The target was a NIPSNAP domain-containing protein from Bacteroidota.

Target sequence: MAFHNKETSIESPIHQLRIYQVPKENRMVFHERFRDHAHRIMKKYGFNIVSIWESNFNNKVEFVYLLEWKDKKTMENAWKNFMADQEWKDIKKESSKIHGTFVENIEDRTLMLTDYSPQKKLLKE

Starting nanobody, numbered sequentially along the chain: DVQLVESGGGLVQPGGSLRLSCAASGRTDDIRSMGWFRQAPGKEREFVVAILVSAGGDDAVSLEGRFTISRDNAKNTVYLQINSLRPEDTAVYYCASSVKSNRIGKEAIKYMDYWGQGTLVTVSS

Backbone model:
Amino acid sequence: MAFHNKETSIESPIHQLRIYQVPKENRMVFHERFRDHAHRIMKKYGFNIVSIWESNFNNKVEFVYLLEWKDKKTMENAWKNFMADQEWKDIKKESSKIHGTFVENIEDRTLMLTDYSPQKKLLKE
Amino acid sequence: DVQLVESGGGLVQPGGSLRLSCAASGRTDDIRSMGWFRQAPGKEREFVVAILVSAGGDDAVSLEGRFTISRDNAKNTVYLQINSLRPEDTAVYYCASSVKSNRIGKEAIKYMDYWGQGTLVTVSS
């Protein structure tokens, strides 16, 4: 078996998996807030959403989305800026006042593609 | 190898506000999440509010909008702001952290690795 040591890519992308447990009574308004506001504001700050899913797990609604980032620093800066956005802060405050809790649990996972993954980048150009 | 010290508890009037502090020391770079739980007499310990450290700051889940959390990254300190205090908020409030899990919310208690000794909040009737 012969191996060639060749120059690899400078950086591989980072993926971030977000799993939210959403109260059933707020399922629809959560989706409305994300679809109509969060997604748009995230895009303003360079978020790259690969896919957004809903599932039911253990009789709870789960909202799941996967992000792709150039590197960890880009990810951290984007989240910092997004969370500091005044429009987003106001939207969260008003919706929570009307509907109460939107999210009961959050899980966040950083993922790295393996070198045998079918694709090295999940977002198409 | 993380130590947590709460402060700021005391006697308050209904409708008032109180700010609790939790200072972390030791291997604080390992912290993935921090939060607050409370235990009223005769009740089980329950989730109040938590923040994901790995998500660049203010990504938080709270029991109710009356509870907010903020973090001073330079000091490894989190603050719990309790507004519109009610007699049923009387409890011992515990700071907790996880070094293994990026999970926050009602289900997070079983993932917390380190706990403070608690600070008593009493709301007079």

All structures and outcomes were computed, not measured by experiment.

## Mutant 1: Leu52Tyr

Binder Leu52, in CDR2, grazed the target's Arg18, Ile106 and Asp108. Judged against the parent, the starting nanobody, Leu52Tyr conferred greatly diminished predicted binding. The mutant could not be placed on the target with confidence, perhaps because the aromatic ring needed more room than leucine.

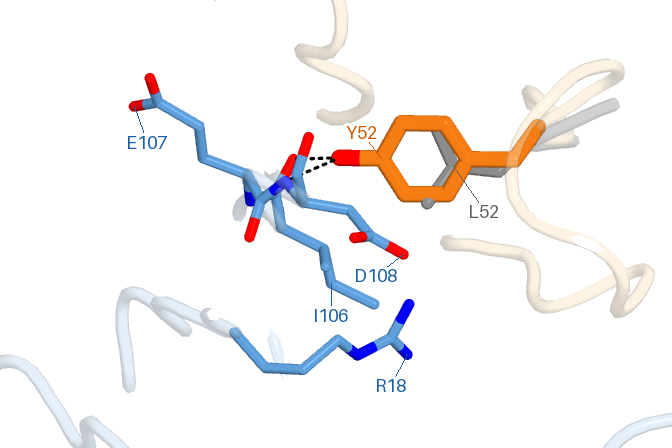
Leu52Tyr near target Arg18, Ile106, Glu107 and Asp108, with the old side chain gray, the new one orange and target residues blue. Dashes in these pictures mark polar contacts in a single prediction; some don't hold up in repeat predictions, and the text doesn't count them.

## Mutant 2: Gly105Leu

Binder Gly105, in CDR3, lay in light contact with the target's strand residues Glu104 and Asn105. In simulations, the Gly105Leu mutant bound far less favorably than the parent. No reliable pose emerged. Glycine permits close approach and unusual backbone angles, and either may have been needed here.

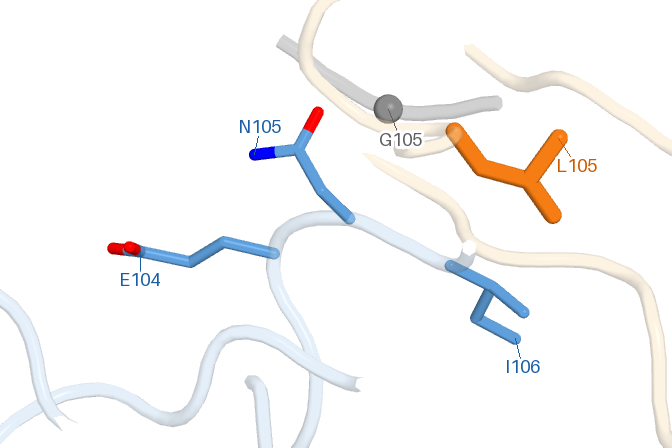
Gly105Leu, laid onto the parent's pose, beside target Glu104, Asn105 and Ile106.

## Mutant 3: Asn102Arg

Binder Asn102, in CDR3, packed against target Asp108 and hydrogen-bonded to its backbone through both main chain and side chain. Predicted binding after Asn102Arg was stronger, and this mutant became the parent. Arginine kept the main-chain bond and the packing, and added a salt bridge to Asp108. A larger side chain complementing that aspartate probably helped, although it also brought positive charge near target Arg18.

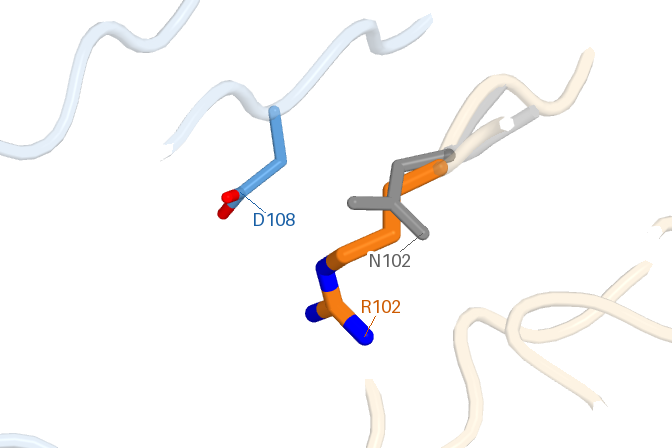
Asn102Arg beside target Asp108.

## Mutant 4: Lys106Trp

Binder Lys106, in CDR3, engaged target Glu104 through main-chain hydrogen bonding, packing and a salt bridge, and its backbone also bonded to Asn105. After Lys106Trp, the binder was predicted to hold the target much more loosely than the parent did. The pose shifted, and tryptophan found no lasting contact. Trading a flexible, positive side chain for a neutral ring system likely removed an anchor.

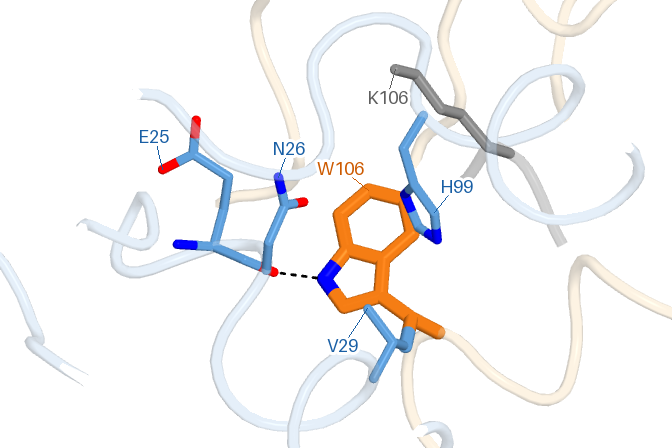
Lys106Trp, with the parent laid onto the new pose, near target Glu25, Asn26, Val29 and His99.

## Mutant 5: Arg103Ile

Binder Arg103, in CDR3, packed against target Glu107 and formed a salt bridge with it, but sat near the positive target Arg109. Compared with the parent, the binder carrying Arg103Ile showed a gain in predicted affinity, and the replacement was kept. Isoleucine still packed against Glu107, although binder Ile104 stopped packing against target Ile106. Relief of charge repulsion, together with a compact, branched side chain suited to an extended backbone, may have outweighed the lost salt bridge.

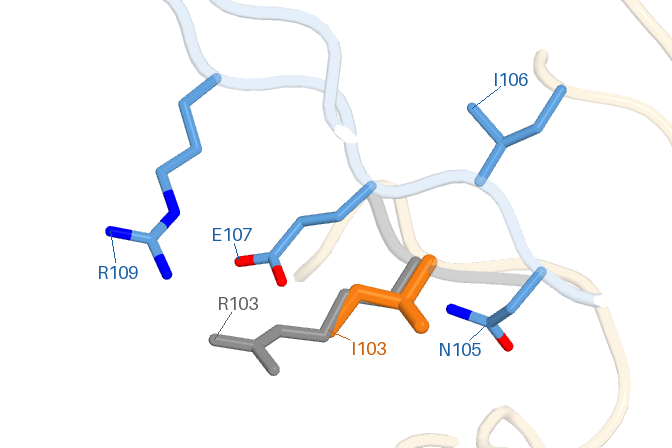
Arg103Ile among target Asn105, Ile106, Glu107 and Arg109.

## Mutant 6: Ile104Tyr and Glu107Met

In the binder's CDR3, Ile104 was hydrogen-bonded main chain to main chain with target Ile106, while Glu107 packed against target Asn105 and bonded to it through the backbone. With both replacements, the modelled complex formed far less readily than the parent's. Tyr104 only brushed target Glu104 and Asn105, and Met107 had no stable partner. Binder Ser101 took over the main-chain bond to Asp108 from Arg102, suggesting that the loop had slipped along the strand, and binder Asp59 left target Met83. This mutant alone could not separate the two replacements.

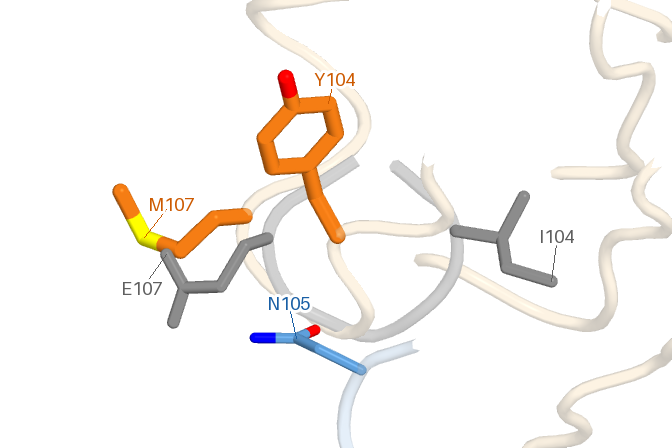
Ile104Tyr and Glu107Met near target Asn105, with the parent laid onto the new pose.

## Mutant 7: Ile104Tyr

Here binder Ile104, the main-chain partner of target Ile106, was replaced alone. Relative to the parent, Ile104Tyr conferred sharply diminished binding in the predictions. The bond to Ile106 disappeared, binder Ser101 again paired with Asp108, and Arg102 moved over to a salt bridge with target Glu107. Tyrosine was thus sufficient for the apparent slip, probably because its ring did not fit the original alignment. The effect of Glu107Met remained unknown.

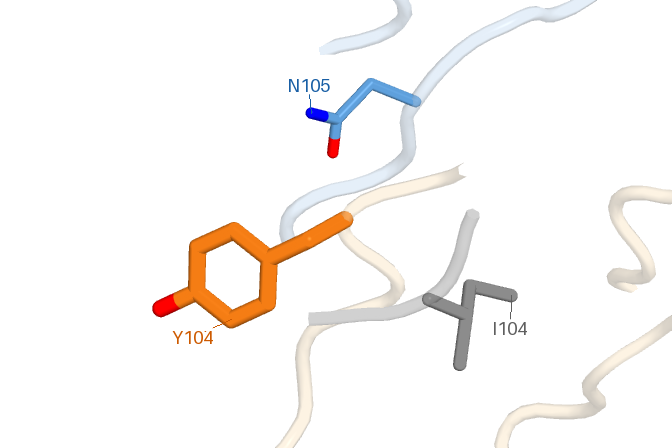
Ile104Tyr near target Asn105, with the parent laid onto the new pose.

## Mutant 8: Gly56Asn and Gly105Leu

Binder Gly56, in CDR2, lightly touched target Gln16, Met75, Glu76 and Trp79, while Gly105 skimmed target Glu104 and Asn105. The simulated double mutant bound far less favorably than the parent and had no dependable pose. Gly105Leu had done the same by itself in an earlier background, so it could account for the result without any contribution from Gly56Asn.

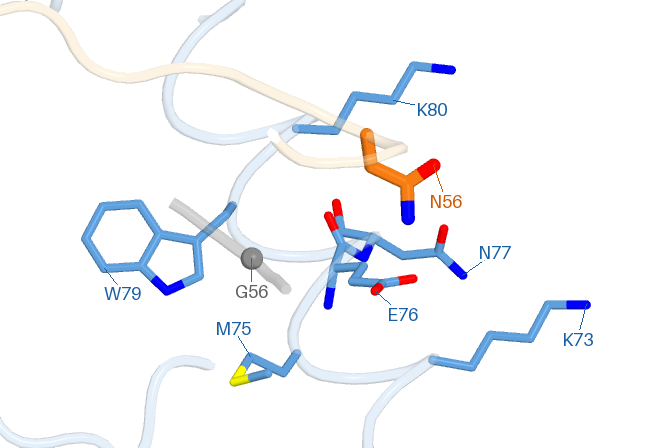
Gly56Asn, laid onto the parent's pose, near target Met75, Glu76, Trp79 and Lys80.

## Mutant 9: Gly56Glu

This replacement changed only binder Gly56, with its glancing contacts around the target helix bearing Glu76 and Trp79. Computed binding after Gly56Glu was about the same, and the parent was retained. Glutamate packed against target Lys80 and formed a salt bridge with it, while binder Leu52 gained packing against Asp108. The cost of stripping water from the charges, or of losing glycine's flexibility, may have cancelled the benefit.

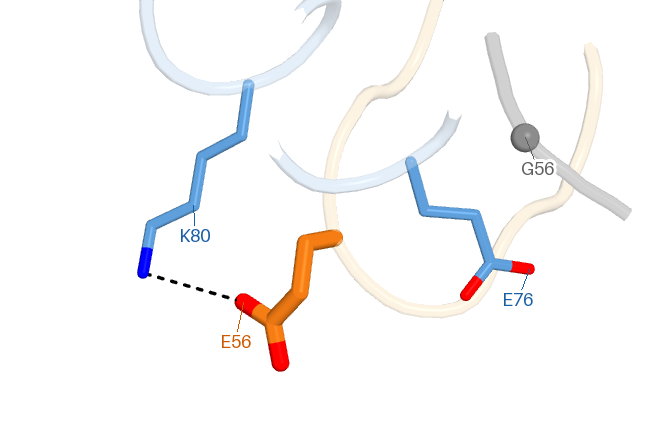
Gly56Glu beside target Glu76 and Lys80, with the parent laid onto the new pose.

## Mutant 10: Ser54Asp and Arg102His

Binder Ser54, in CDR2, had no persistent target contact. Binder Arg102 held target Asp108 by a main-chain bond, packing and a salt bridge, while lying near Arg18. After both replacements, the binder was predicted to hold the target more tightly than the parent did, and both were carried forward.

Asp54 merely grazed target Glu76. His102 preserved the main-chain bond and packing with Asp108, shedding both the salt bridge and the like-charge approach to Arg18. Less repulsion was a plausible reason, but neither replacement was tested alone.

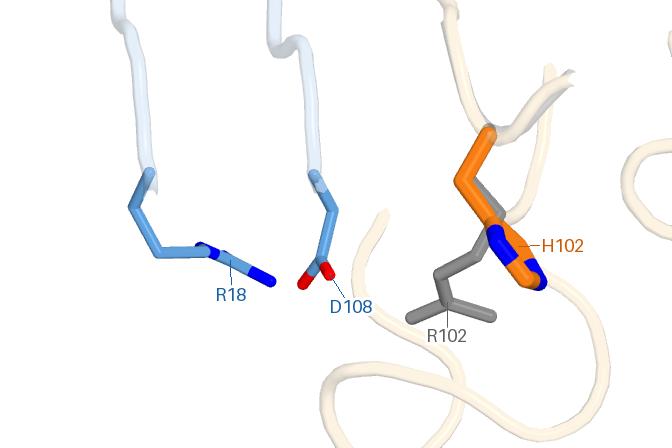
Arg102His beside target Arg18 and Asp108.

## Mutant 11: Ile109Leu

Binder Ile109, in CDR3, made no regular contact with the target. Compared with the parent, the binder carrying Ile109Leu showed essentially no change in predicted affinity, and the replacement was not kept. Leucine also stayed clear of the target, so this conservative exchange probably left the interface undisturbed.

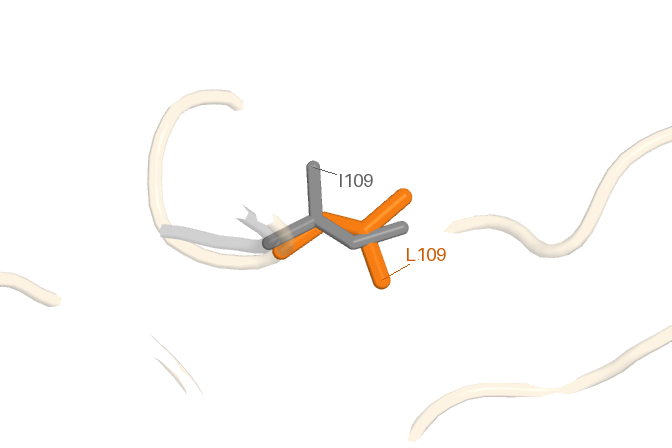
Ile109Leu, with no target residue close enough to be drawn.

## Mutant 12: Lys106Tyr

Binder Lys106 still had its salt bridge and packing with target Glu104, and its backbone bonds to Glu104 and Asn105. Upon Lys106Tyr, the complex was predicted to form far less readily than the parent's. No convincing pose was found. Like tryptophan, tyrosine removed the charge and added a rigid ring, and either change could have been responsible.

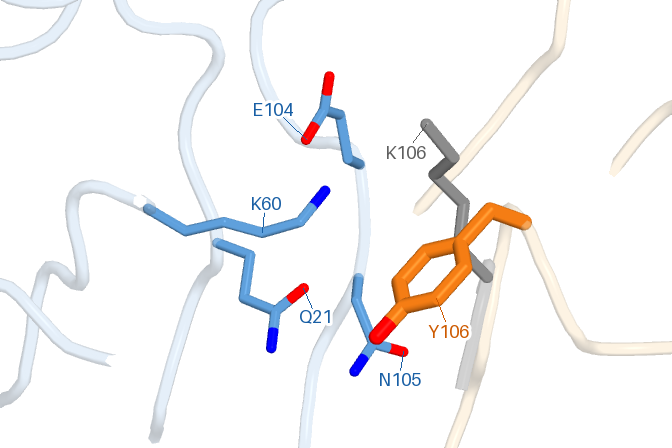
Lys106Tyr near target Gln21, Lys60, Glu104 and Asn105.

## Mutant 13: Gly105Phe

Binder Gly105 made only faint contact with target Glu104 and Asn105. Judged against the parent, Gly105Phe conferred much weaker predicted binding. As with leucine, the binder's placement became uncertain. The sparse contacts of this glycine probably concealed a need for little bulk or a flexible backbone.

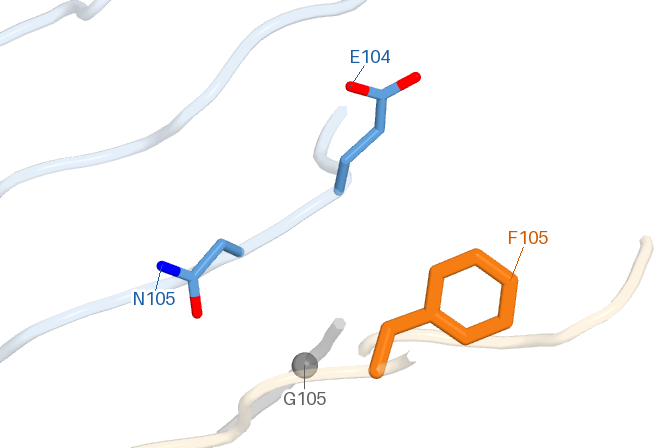
Gly105Phe beside target Glu104 and Asn105.

## Mutant 14: Val99Ile

Binder Val99, early in CDR3, had no steady partner on the target. In simulations, the Val99Ile mutant bound about as favorably as the parent, which was retained. Isoleucine made no sustained contact either, and its extra carbon was presumably accommodated away from the interface.

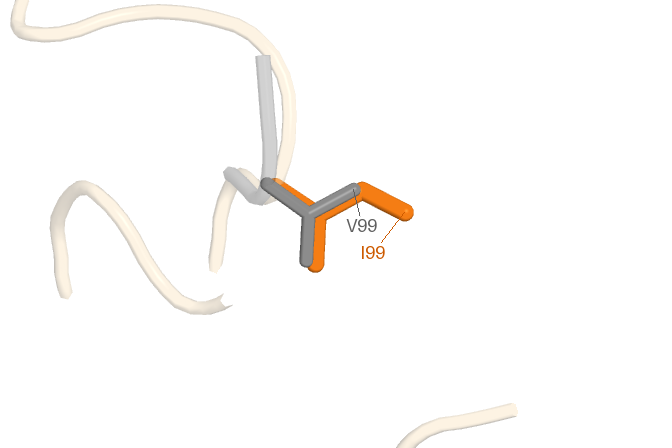
Val99Ile, with no target residue near enough to be shown.

## Mutant 15: Ile103Tyr

Binder Ile103 packed against target Glu107. Predicted binding after Ile103Tyr was far weaker than the parent's. Tyrosine kept that packing and added a hydrogen bond and packing with target Asn105. Binder Asp54 gained a salt bridge to target Lys72, and Ile104 regained packing against target Ile106. However, binder Lys106 lost its main-chain bond and packing with Glu104, and binder Val61 left target Val103. The ring may have pried loose that end of the strand pairing, at a cost the new contacts did not repay.

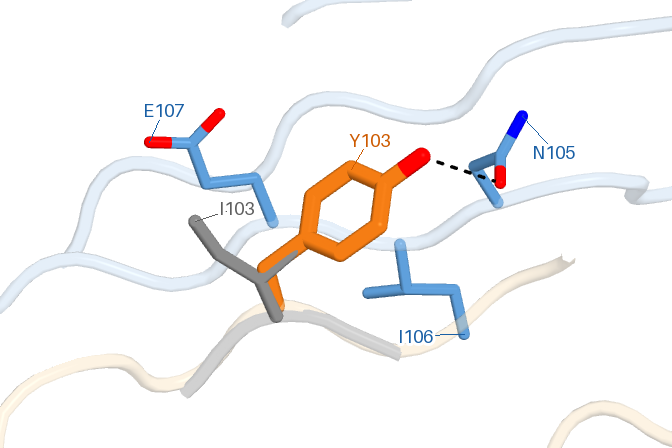
Ile103Tyr beside target Asn105, Ile106 and Glu107.

## Mutant 16: Gly57His

Binder Gly57, in CDR2, brushed the target's helical residues Trp79, Lys80 and Met83. After Gly57His, the modelled binder held the target far more loosely than the parent did. Histidine packed against Trp79, and the contacts did not explain the loss. Crowding against the helix or strain in the loop was possible.

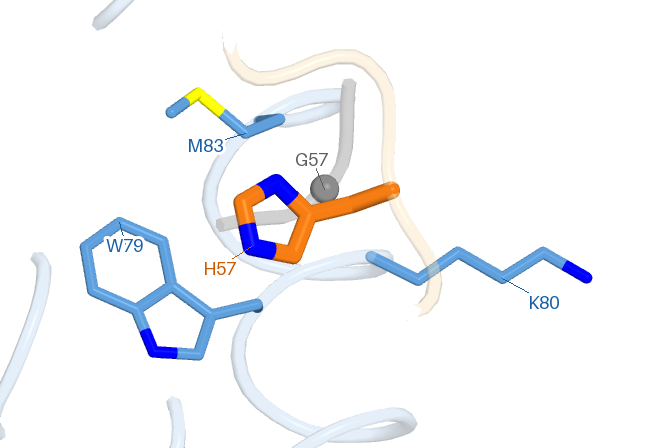
Gly57His beside target Trp79, Lys80 and Met83.

## Mutant 17: Gly105Leu

Binder Gly105, lightly touching target Glu104 and Asn105, was replaced with leucine again, now in the parent carrying Asp54, His102 and Ile103. Compared with that parent, the mutant showed a large loss of predicted affinity. Again there was no trustworthy pose, so the accumulated replacements had apparently not made leucine any easier to accommodate.

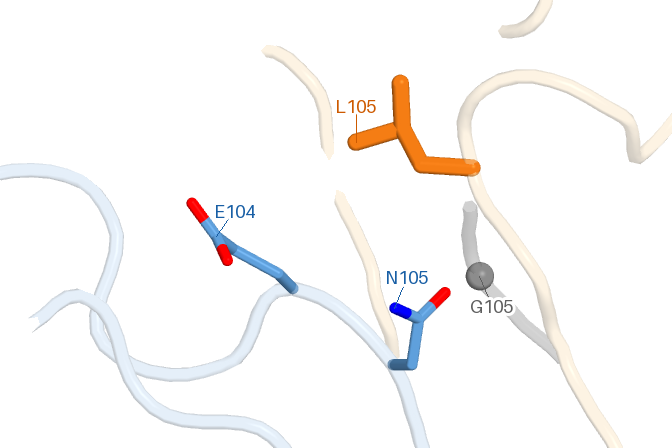
Gly105Leu beside target Glu104 and Asn105.

## The resulting design and what the predictions favored

The best design was mutant 10, which differed from the start by Ser54Asp, Asn102His and Arg103Ile. Its predicted binding was far better than the starting nanobody's, and its interface was modelled with confidence.

Final sequence: DVQLVESGGGLVQPGGSLRLSCAASGRTDDIRSMGWFRQAPGKEREFVVAILVDAGGDDAVSLEGRFTISRDNAKNTVYLQINSLRPEDTAVYYCASSVKSHIIGKEAIKYMDYWGQGTLVTVSS

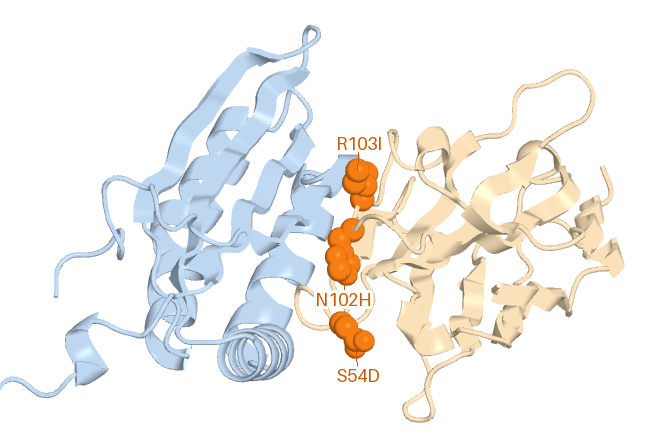
The whole final complex, with the target pale blue, the binder pale orange and the side chains that differ from the start as orange spheres.

The predictions favored a CDR3 paired backbone to backbone with the target's strand: binder His102 with Asp108, Ile104 with Ile106, and Lys106 with Glu104. Binder Glu107 added contact with Asn105. Outside CDR3, binder Asp59 formed a salt bridge with Arg18 and packed against Met83, while framework Val61 covered target Val103 through Ile106. Neither of those binder positions was varied.

At binder position 102, the models preferred a side chain that packed against Asp108, with histidine doing best in the company of Asp54. They favored compact, branched isoleucine at 103 and 104, glycine at 105, and a long, positive lysine at 106. Conservative hydrophobic replacements at 99 and 109, and glutamate at 56, were tolerated without predicted gain.

The predictions argued against aromatic residues at binder positions 103 through 106, leucine at 105, tyrosine at 52 and histidine at 57. They also hinted that positive charge near target Arg18 or Arg109 was best avoided. Above all, they favored keeping the strand pairing intact over adding side-chain contacts.